Designing an antibody Fv against a bacterial carrier domain

The target is a carrier domain-containing protein from Gammaproteobacteria, and the sequence used may represent just one of its domains.

Target sequence: MTEQYQELVDWVITKKKLPVDFSLDQDLVDSGILDSLFFVEYVLMIQELSGKEIEVGEELLESTRSLTKVKTNFFQ

Starting binder: VH: EVQLVQSGRGLVRPGGSLRLSCAASGFTDDGIKFSWVRQGPGMGLEWVSTINPSVGRTYYVDSVKGRFTISRDNSKDTLFLHMTSLRAEDTAVYYCAKILRDLSSGYYSVSWGQGTLVTVSS VL: DIVMTQSPSTLSASVGDRVTITCRASQSINNNLAWYQQKPGKAPKLLMYKASTLETGVPSRFSGSGSGTEFTLTISSLQTDDFATYYCQKSVGSRLTFGPGTKVEIK

Computed backbone of the complex, before any changes:
Amino acid sequence: MTEQYQELVDWVITKKKLPVDFSLDQDLVDSGILDSLFFVEYVLMIQELSGKEIEVGEELLESTRSLTKVKTNFFQ
Amino acid sequence: EVQLVQSGRGLVRPGGSLRLSCAASGFTDDGIKFSWVRQGPGMGLEWVSTINPSVGRTYYVDSVKGRFTISRDNSKDTLFLHMTSLRAEDTAVYYCAKILRDLSSGYYSVSWGQGTLVTVSS
Amino acid sequence: DIVMTQSPSTLSASVGDRVTITCRASQSINNNLAWYQQKPGKAPKLLMYKASTLETGVPSRFSGSGSGTEFTLTISSLQTDDFATYYCQKSVGSRLTFGPGTKVEIK
Repeated sequence: MTEQYQELVDWVITKKKLPVDFSLDQDLVDSGILDSLFFVEYVLMIQELSGKEIEVGEELLESTRSLTKVKTNFFQ
Repeated sequence: EVQLVQSGRGLVRPGGSLRLSCAASGFTDDGIKFSWVRQGPGMGLEWVSTINPSVGRTYYVDSVKGRFTISRDNSKDTLFLHMTSLRAEDTAVYYCAKILRDLSSGYYSVSWGQGTLVTVSS
Repeated sequence: DIVMTQSPSTLSASVGDRVTITCRASQSINNNLAWYQQKPGKAPKLLMYKASTLETGVPSRFSGSGSGTEFTLTISSLQTDDFATYYCQKSVGSRLTFGPGTKVEIK
């Protein structure tokens, strides 16, 4: 699972042109990194790399708002 | 349909080294990855290595880890596979592949090289 | 790592037969499965992706189904051009593991 999480991190860094040492704890919502268009792709990529289905609901944003939260909730 | 152009044949002794090349484009395109895939005589296809050129991250099948290195030229038109400590079981046709995946549309495509025969023999 | 398996390893069939090939992944890959056809001395040819989406130019006698861990390739009426080896492949992530292949031979 560690490699697939790293692939997600690499993809976010590439898509949003972030530094390679970007903090995994940074809030992606408050920073503006997760805009509405990117968020759809982001959720799709989490599903593909984790092999898990993500329920669309009120808690979706909270469970995905940092890369650390994504690791905890979807990558073990 | 884009075709990738590979280097010619390689013949090498066990323990030897060889560098394969593949003329390729789109190293900076979003959603592009490059892979090497090999096929031994009478054998199935085996994925060998992938590079994500956006970040330079590389991946290897366990049997070649520490011996093979996937890389690209700084000019960004050439993919390489550096092979060292070659063994008889590395004898295969080696294909390069350019893989495009568009997540939003679900589109997926693969462009292949013509194959390079590598023979590892005494 | 995700292991891909296929059955059968070899299949003998006649022109006009319905042919079914099965692929299994050791963990869910959702619908991220590709099928390839390969003839001797040639690079593999992509037949379909996302388990069931046909590549452009692939005849409609080819169809795919499945999701999660089990997938099927079906040729509804085998033609002479279809005698080949078929591979499934995990098409998600960077480790693009192939199944061991299914050789479809003339009976």

The site is mostly helical. One stretch supplies E3, Q4, Q6, E7, D10, W11, I13 and T14, another supplies M45, E48 and L49, and a loop adds K17, L18 and V20. Acidic groups thus lie among hydrophobic ones.

Binder residues carry the prefix VH or VL, while bare residue names belong to the target. Numbering runs sequentially along each chain. All structures and outcomes here are a model's predictions, unverified by experiment. Each candidate is built on the current lead and compared with it, beginning with the starting binder.

1. With VH Y59G, VH L103S and VL G93A, predicted binding goes down. In the lead, VH Y59 in CDR-H2 rests against E3, VH L103 in CDR-H3 lies on E41 and M45, and VL G93 in CDR-L3 grazes E7 and L49. The candidate has no reliable pose. Removing two large side chains plausibly costs buried surface, but no single replacement can be blamed. The lead stays.

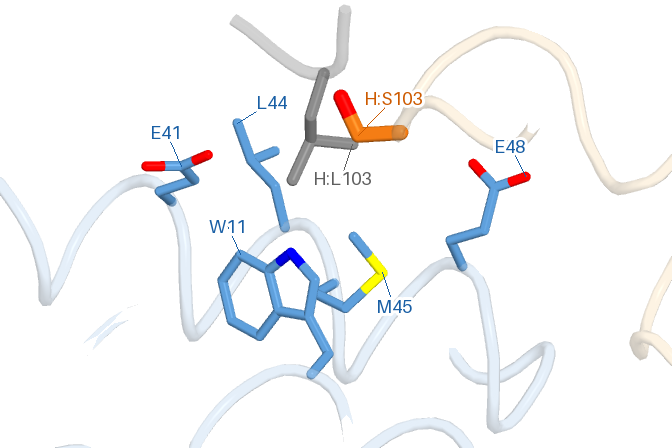
VH L103S near target W11, E41, M45 and E48, with the old side chain gray, the new one orange and target residues blue. Throughout, dashed lines are the polar contacts of just the one model drawn; a bond that most other predictions lack is treated as absent in the text.

2. Under VH L103W and VL V92K, the modelled affinity hardly moves. The tryptophan lies against E48 instead of E41 and M45. In CDR-L3, the lysine trades valine's packing on E48 for a hydrogen bond to its backbone and contact with L49. VL N32 also engages E48, while VH D30 gains contact with T14 but loses its salt bridge to K15. Gains and losses seem to cancel, and neither replacement is kept.

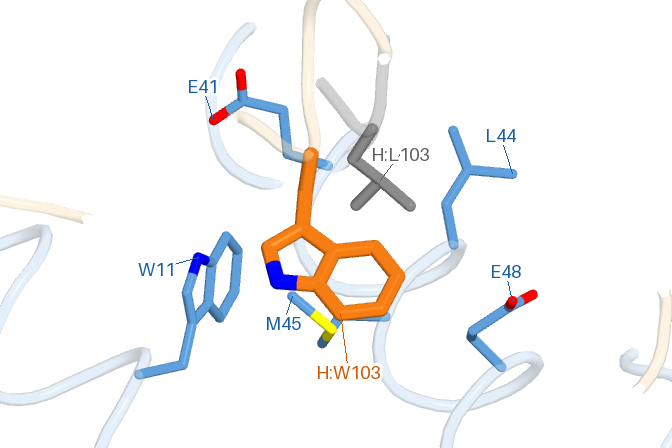
VH L103W near target W11, E41, M45 and E48.

3. The variant VH D30Q gives predicted parity, or close to it. This CDR-H1 aspartate lies against K15 and forms a salt bridge with it, whereas glutamine lies against T14 and hydrogen-bonds to its backbone. The salt bridge therefore appears replaceable. The lead is unchanged.

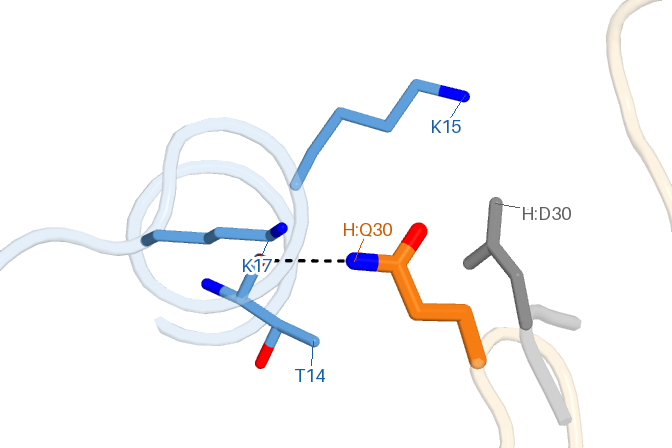
VH D30Q near target T14, K15 and K17.

4. With VH Y59R and VL S94R, binding is expected to fall sharply. The lead has VH Y59 against E3, and VL S94 in CDR-L3 hydrogen-bonded to E7. Arginines might seem natural partners for these acids, yet the model cannot place the candidate with confidence. Opposite charge evidently does not ensure a fit. Both replacements are dropped.

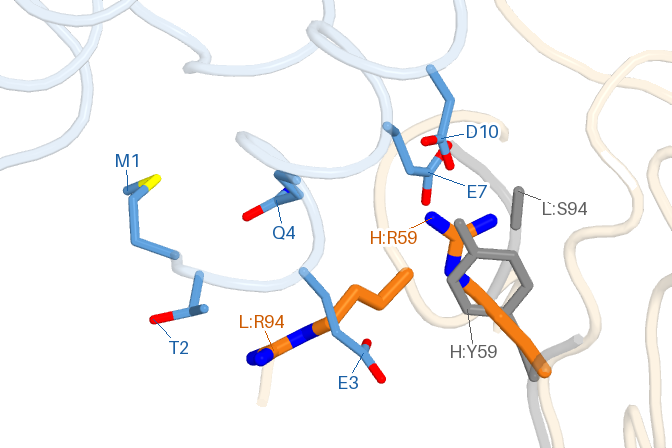
VH Y59R and VL S94R, laid onto the earlier pose, near target E3, Q4, E7 and D10.

5. Under VL G93W and VL R95E, both in CDR-L3, the computed affinity moves upward. Where glycine only brushed E7 and L49, tryptophan covers E3, Q4 and E7. The glutamate gives up arginine's salt bridge to E3 and brings a like charge close to it, though it keeps the packing and adds a hydrogen bond through its backbone. VH V55 also reaches I13. The added aromatic surface may outweigh the repulsion, but the two effects are not separated. This candidate becomes the lead.

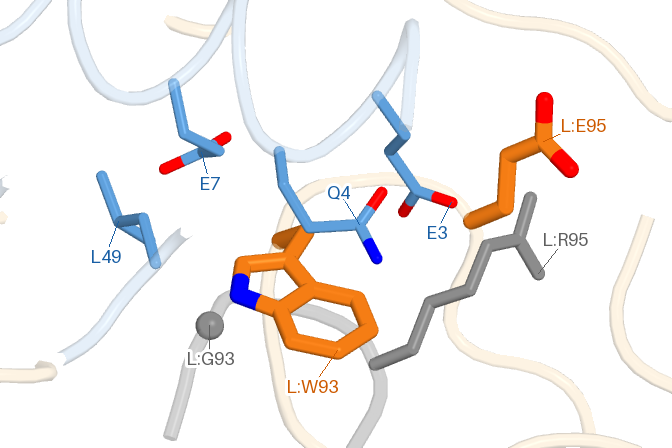
VL G93W and VL R95E near target E3, Q4, E7 and L49.

6. The variant VH G31Y, VH L103Y and VL V92I gives a predicted affinity gain. VH L103 was touching only M45, while tyrosine spans E7, M45, E48 and L49 and hydrogen-bonds to E7. A ring with a hydroxyl suits this mixed hydrophobic and acidic patch. VH Y31 in CDR-H1 just reaches K15, where glycine had no stable contact, and VL I92 grazes E3 as valine did. VH D30 gains contact with T14. The contacts suggest VH Y103 as the main contributor without proving it, and all three are carried forward.

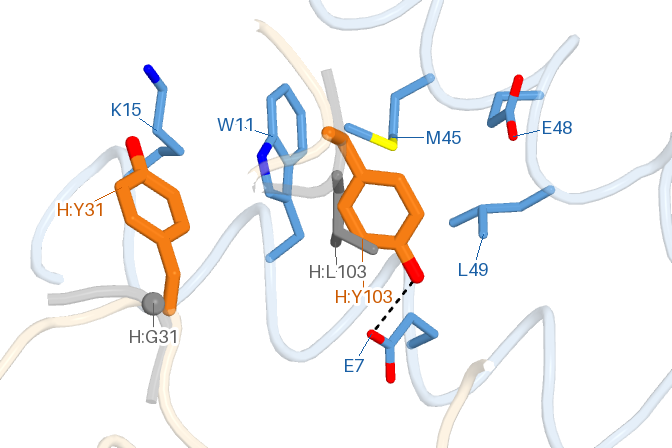
VH L103Y and VH G31Y near target E7, K15, M45, E48 and L49.

7. With VH S54E and VH R57L, both in CDR-H2, predicted binding goes up. Glutamate keeps serine's contact with T14 and adds a salt bridge to K17. Arginine had lain on Q6 and paired with D10, whereas leucine nestles against D10, I13 and V20. The pose shifts: VH Y31 meets E7 and VH V55 moves from D10 to T14 and K17, while VH D30 leaves T14 and VL W93 leaves Q4. The pair appears to match the target loop's positive charge and hydrophobic surface, and both join the lead.

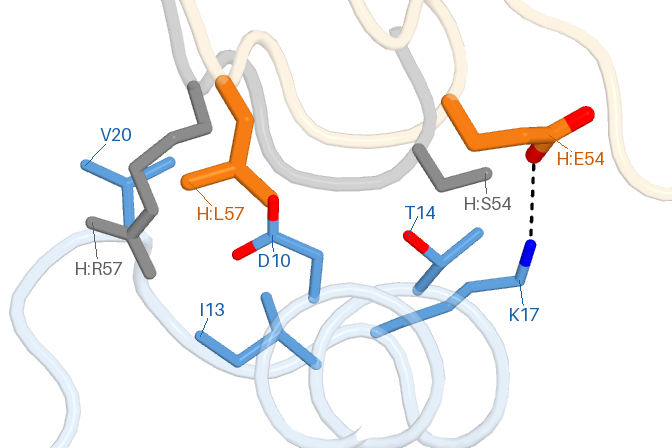
VH R57L and VH S54E, with the old binder laid onto the new pose, near target D10, I13, T14, K17 and V20.

8. Under VL I92D, the modelled affinity drops steeply. By now the isoleucine is seated against E3, Q4 and E7, and with aspartate no dependable pose emerges. The likely reason is that a short, negatively charged side chain removes packing and sits between two glutamates. Isoleucine stays.

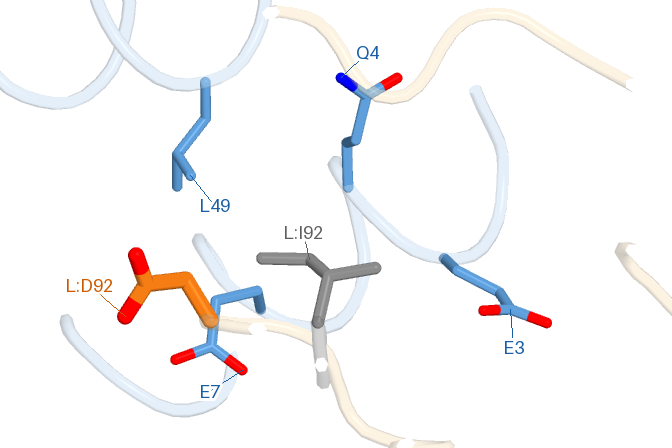
VL I92D near target E3, Q4, E7 and L49.

9. The variant VH N52I gives a gain in predicted affinity. This CDR-H2 asparagine hydrogen-bonds to T14, while isoleucine presses against both D10 and T14. Since it is the only replacement, the gain belongs to it. Covering the methyl and methylene groups of polar residues seems worth more here than the hydrogen bond. VH I52 is carried forward.

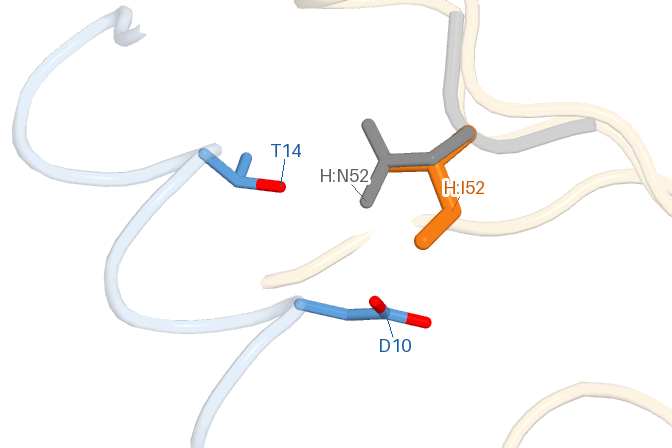
VH N52I near target D10 and T14.

10. With VH I52T, VH V55A and VL N30G, binding is expected to fall a long way. In the lead, VH I52 covers D10 and T14, VH V55 covers I13, T14 and K17, and VL N30 in CDR-L1 skims Q4 and L49. The candidate's placement is uncertain. Trimming two hydrophobic CDR-H2 residues is a plausible cause, although the glycine may contribute. The lead stands.

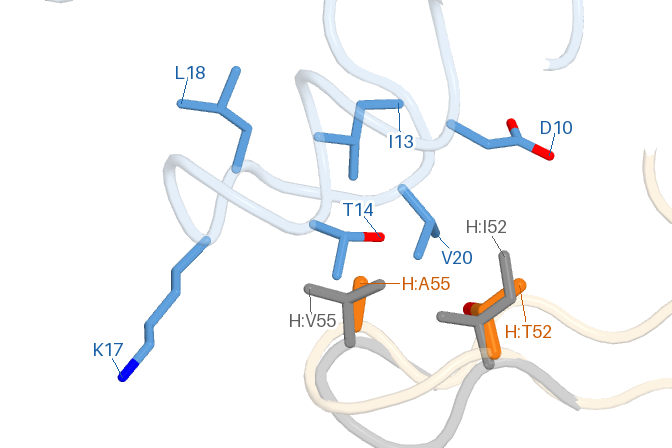
VH V55A and VH I52T, laid onto the earlier pose, near target D10, I13, T14 and K17.

11. Under VH L57V and VH Y59T, the computed affinity moves far downward. Leucine was against D10 and V20, but valine scarcely reaches D10. Threonine loses the hydrogen bond that VH Y59 now makes to D10. VH I52 also comes off D10 and T14, and VH Y31 loses a hydrogen bond to the W11 backbone. New contacts, including a salt bridge from VH D29 to K17, do not compensate. The shorter side chains probably lack the reach, and neither is kept.

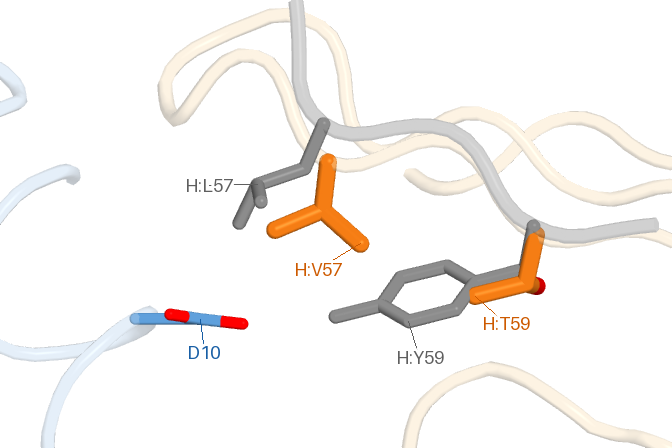
VH L57V and VH Y59T, with the old binder laid onto the new pose, near target D10.

12. The variant VL W93G and VL S94L gives a large predicted loss. The tryptophan was lying on E3 and Q6 and hydrogen-bonding to D10, while glycine offers only a backbone hydrogen bond to E48. Serine lightly touched D10, and leucine lightly touches L49. The binder shifts, and VH Y31, VH I52 and VH Y59 each lose a contact. This fits an anchoring role for VL W93, though the leucine may share the blame. The lead is retained.

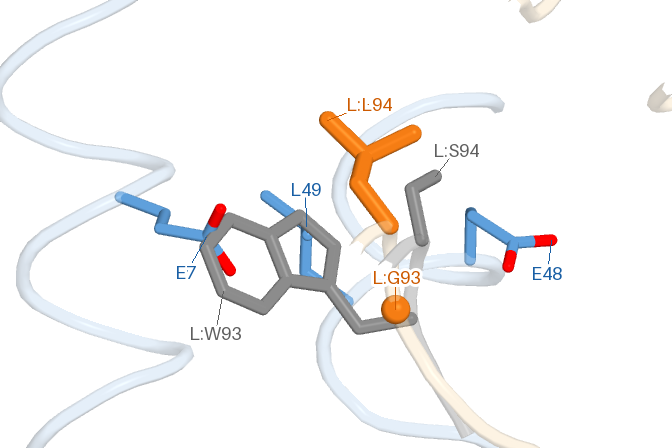
VL W93G and VL S94L, with the old binder laid onto the new pose, near target E7, E48 and L49.

13. With VH L57Y and VH Y59N, predicted binding goes down heavily. Neither new residue holds a contact, so the packing on D10 and V20 and the hydrogen bond to D10 disappear. VH I52 and the VH Y31 bond to W11 let go as in candidate 11, and gains such as a salt bridge from VH R101 to E48 fall short. Larger and smaller residues at VH 57 both fare poorly, but always alongside the loss of VH Y59, which may be the common cause. The lead stays.

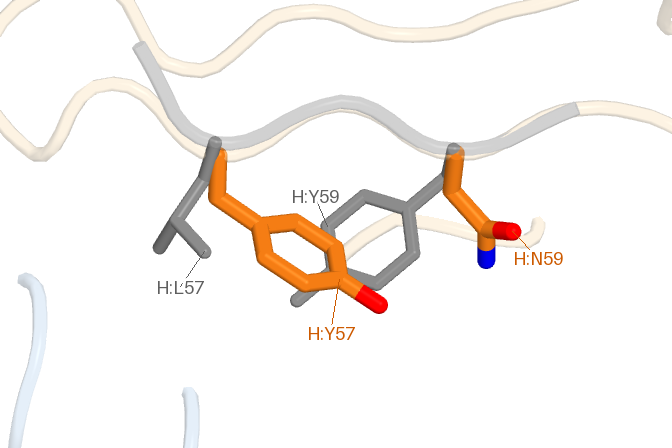
VH L57Y and VH Y59N, with the old binder laid onto the new pose and no target residue near enough to draw.

14. Under VH G56P, the modelled affinity falls greatly. This CDR-H2 glycine only grazes V20, proline makes no lasting contact, and VH Y31 loses its bond to the W11 backbone. These small changes hardly explain so large an effect. Proline's rigid backbone may distort a turn that glycine allows. Glycine is kept.

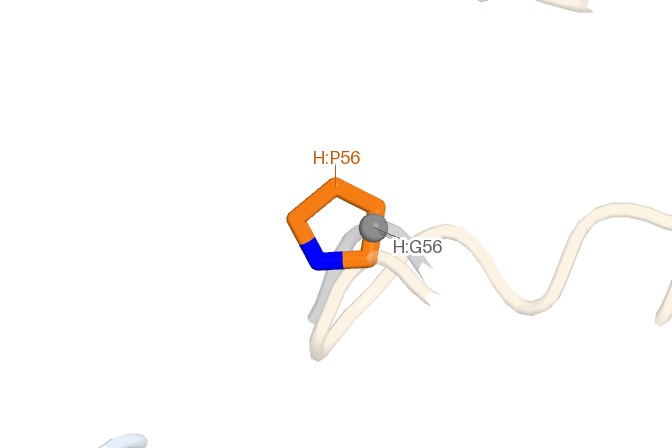
VH G56P, with the old binder laid onto the new pose and no target residue near enough to draw.

15. The variant VH E54S and VL N30S gives a large loss in predicted affinity. In the lead, VH E54 rests on T14 and pairs with K17, while VL N30 has only glancing contact with Q4 and L49. No trustworthy pose is found. The missing salt bridge is an obvious suspect, but candidate 10 also replaced VL N30 and fared poorly, so the cause stays open. Neither replacement is adopted.

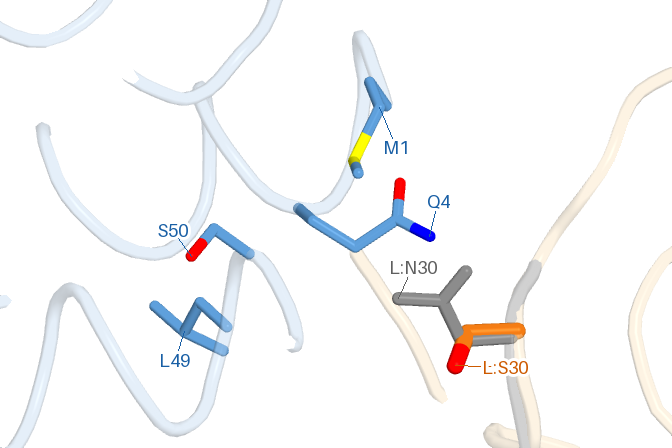
VL N30S, laid onto the earlier pose, near target M1, Q4, L49 and S50.

The best design overall is candidate 9, carrying VH G31Y, N52I, S54E, R57L and L103Y with VL V92I, G93W and R95E. It is predicted to bind far better than the starting binder, and its interface is modelled with confidence.

Final binder: VH: EVQLVQSGRGLVRPGGSLRLSCAASGFTDDYIKFSWVRQGPGMGLEWVSTIIPEVGLTYYVDSVKGRFTISRDNSKDTLFLHMTSLRAEDTAVYYCAKILRDYSSGYYSVSWGQGTLVTVSS VL: DIVMTQSPSTLSASVGDRVTITCRASQSINNNLAWYQQKPGKAPKLLMYKASTLETGVPSRFSGSGSGTEFTLTISSLQTDDFATYYCQKSIWSELTFGPGTKVEIK

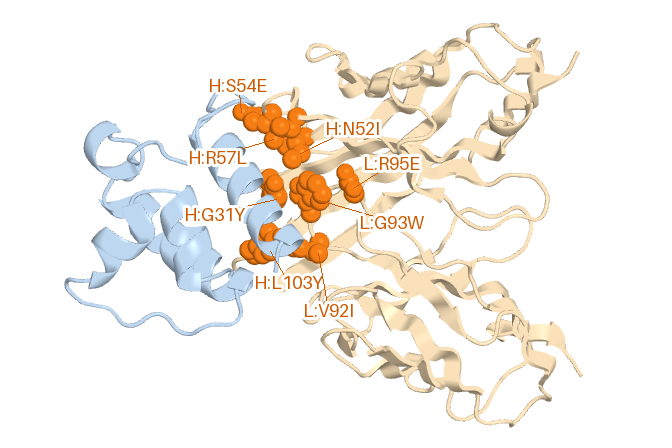
The whole final complex, with the target pale blue, the binder pale orange and side chains that differ from the start as orange spheres.

For this target, the predictions favor aromatic and branched hydrophobic side chains laid along the helix from E3 to T14. VL W93 covers E3 and Q6 and hydrogen-bonds to D10. VH Y31 covers E7, D10, W11 and T14, and VH Y103 links E7 to M45, E48 and L49. Aliphatic residues fill in at VL I92 and at VH I52, V55 and L57, with VH I52 and VL I92 best supported by single replacements.

Polar groups are favored where they meet a definite partner: VH Y59 with D10, VH K33 with E7, VH E54 with K17 and VL K90 with E3. VL E95 is tolerated near E3 but is not shown to help. The predictions argue against aspartate at VL 92, proline at VH 56, shrinking the CDR-H2 contact residues or VL W93, and adding arginine merely because the surface is acidic. Every candidate that replaces VH Y59 or VL N30 also fares worse, always alongside other changes, so both are best left in place.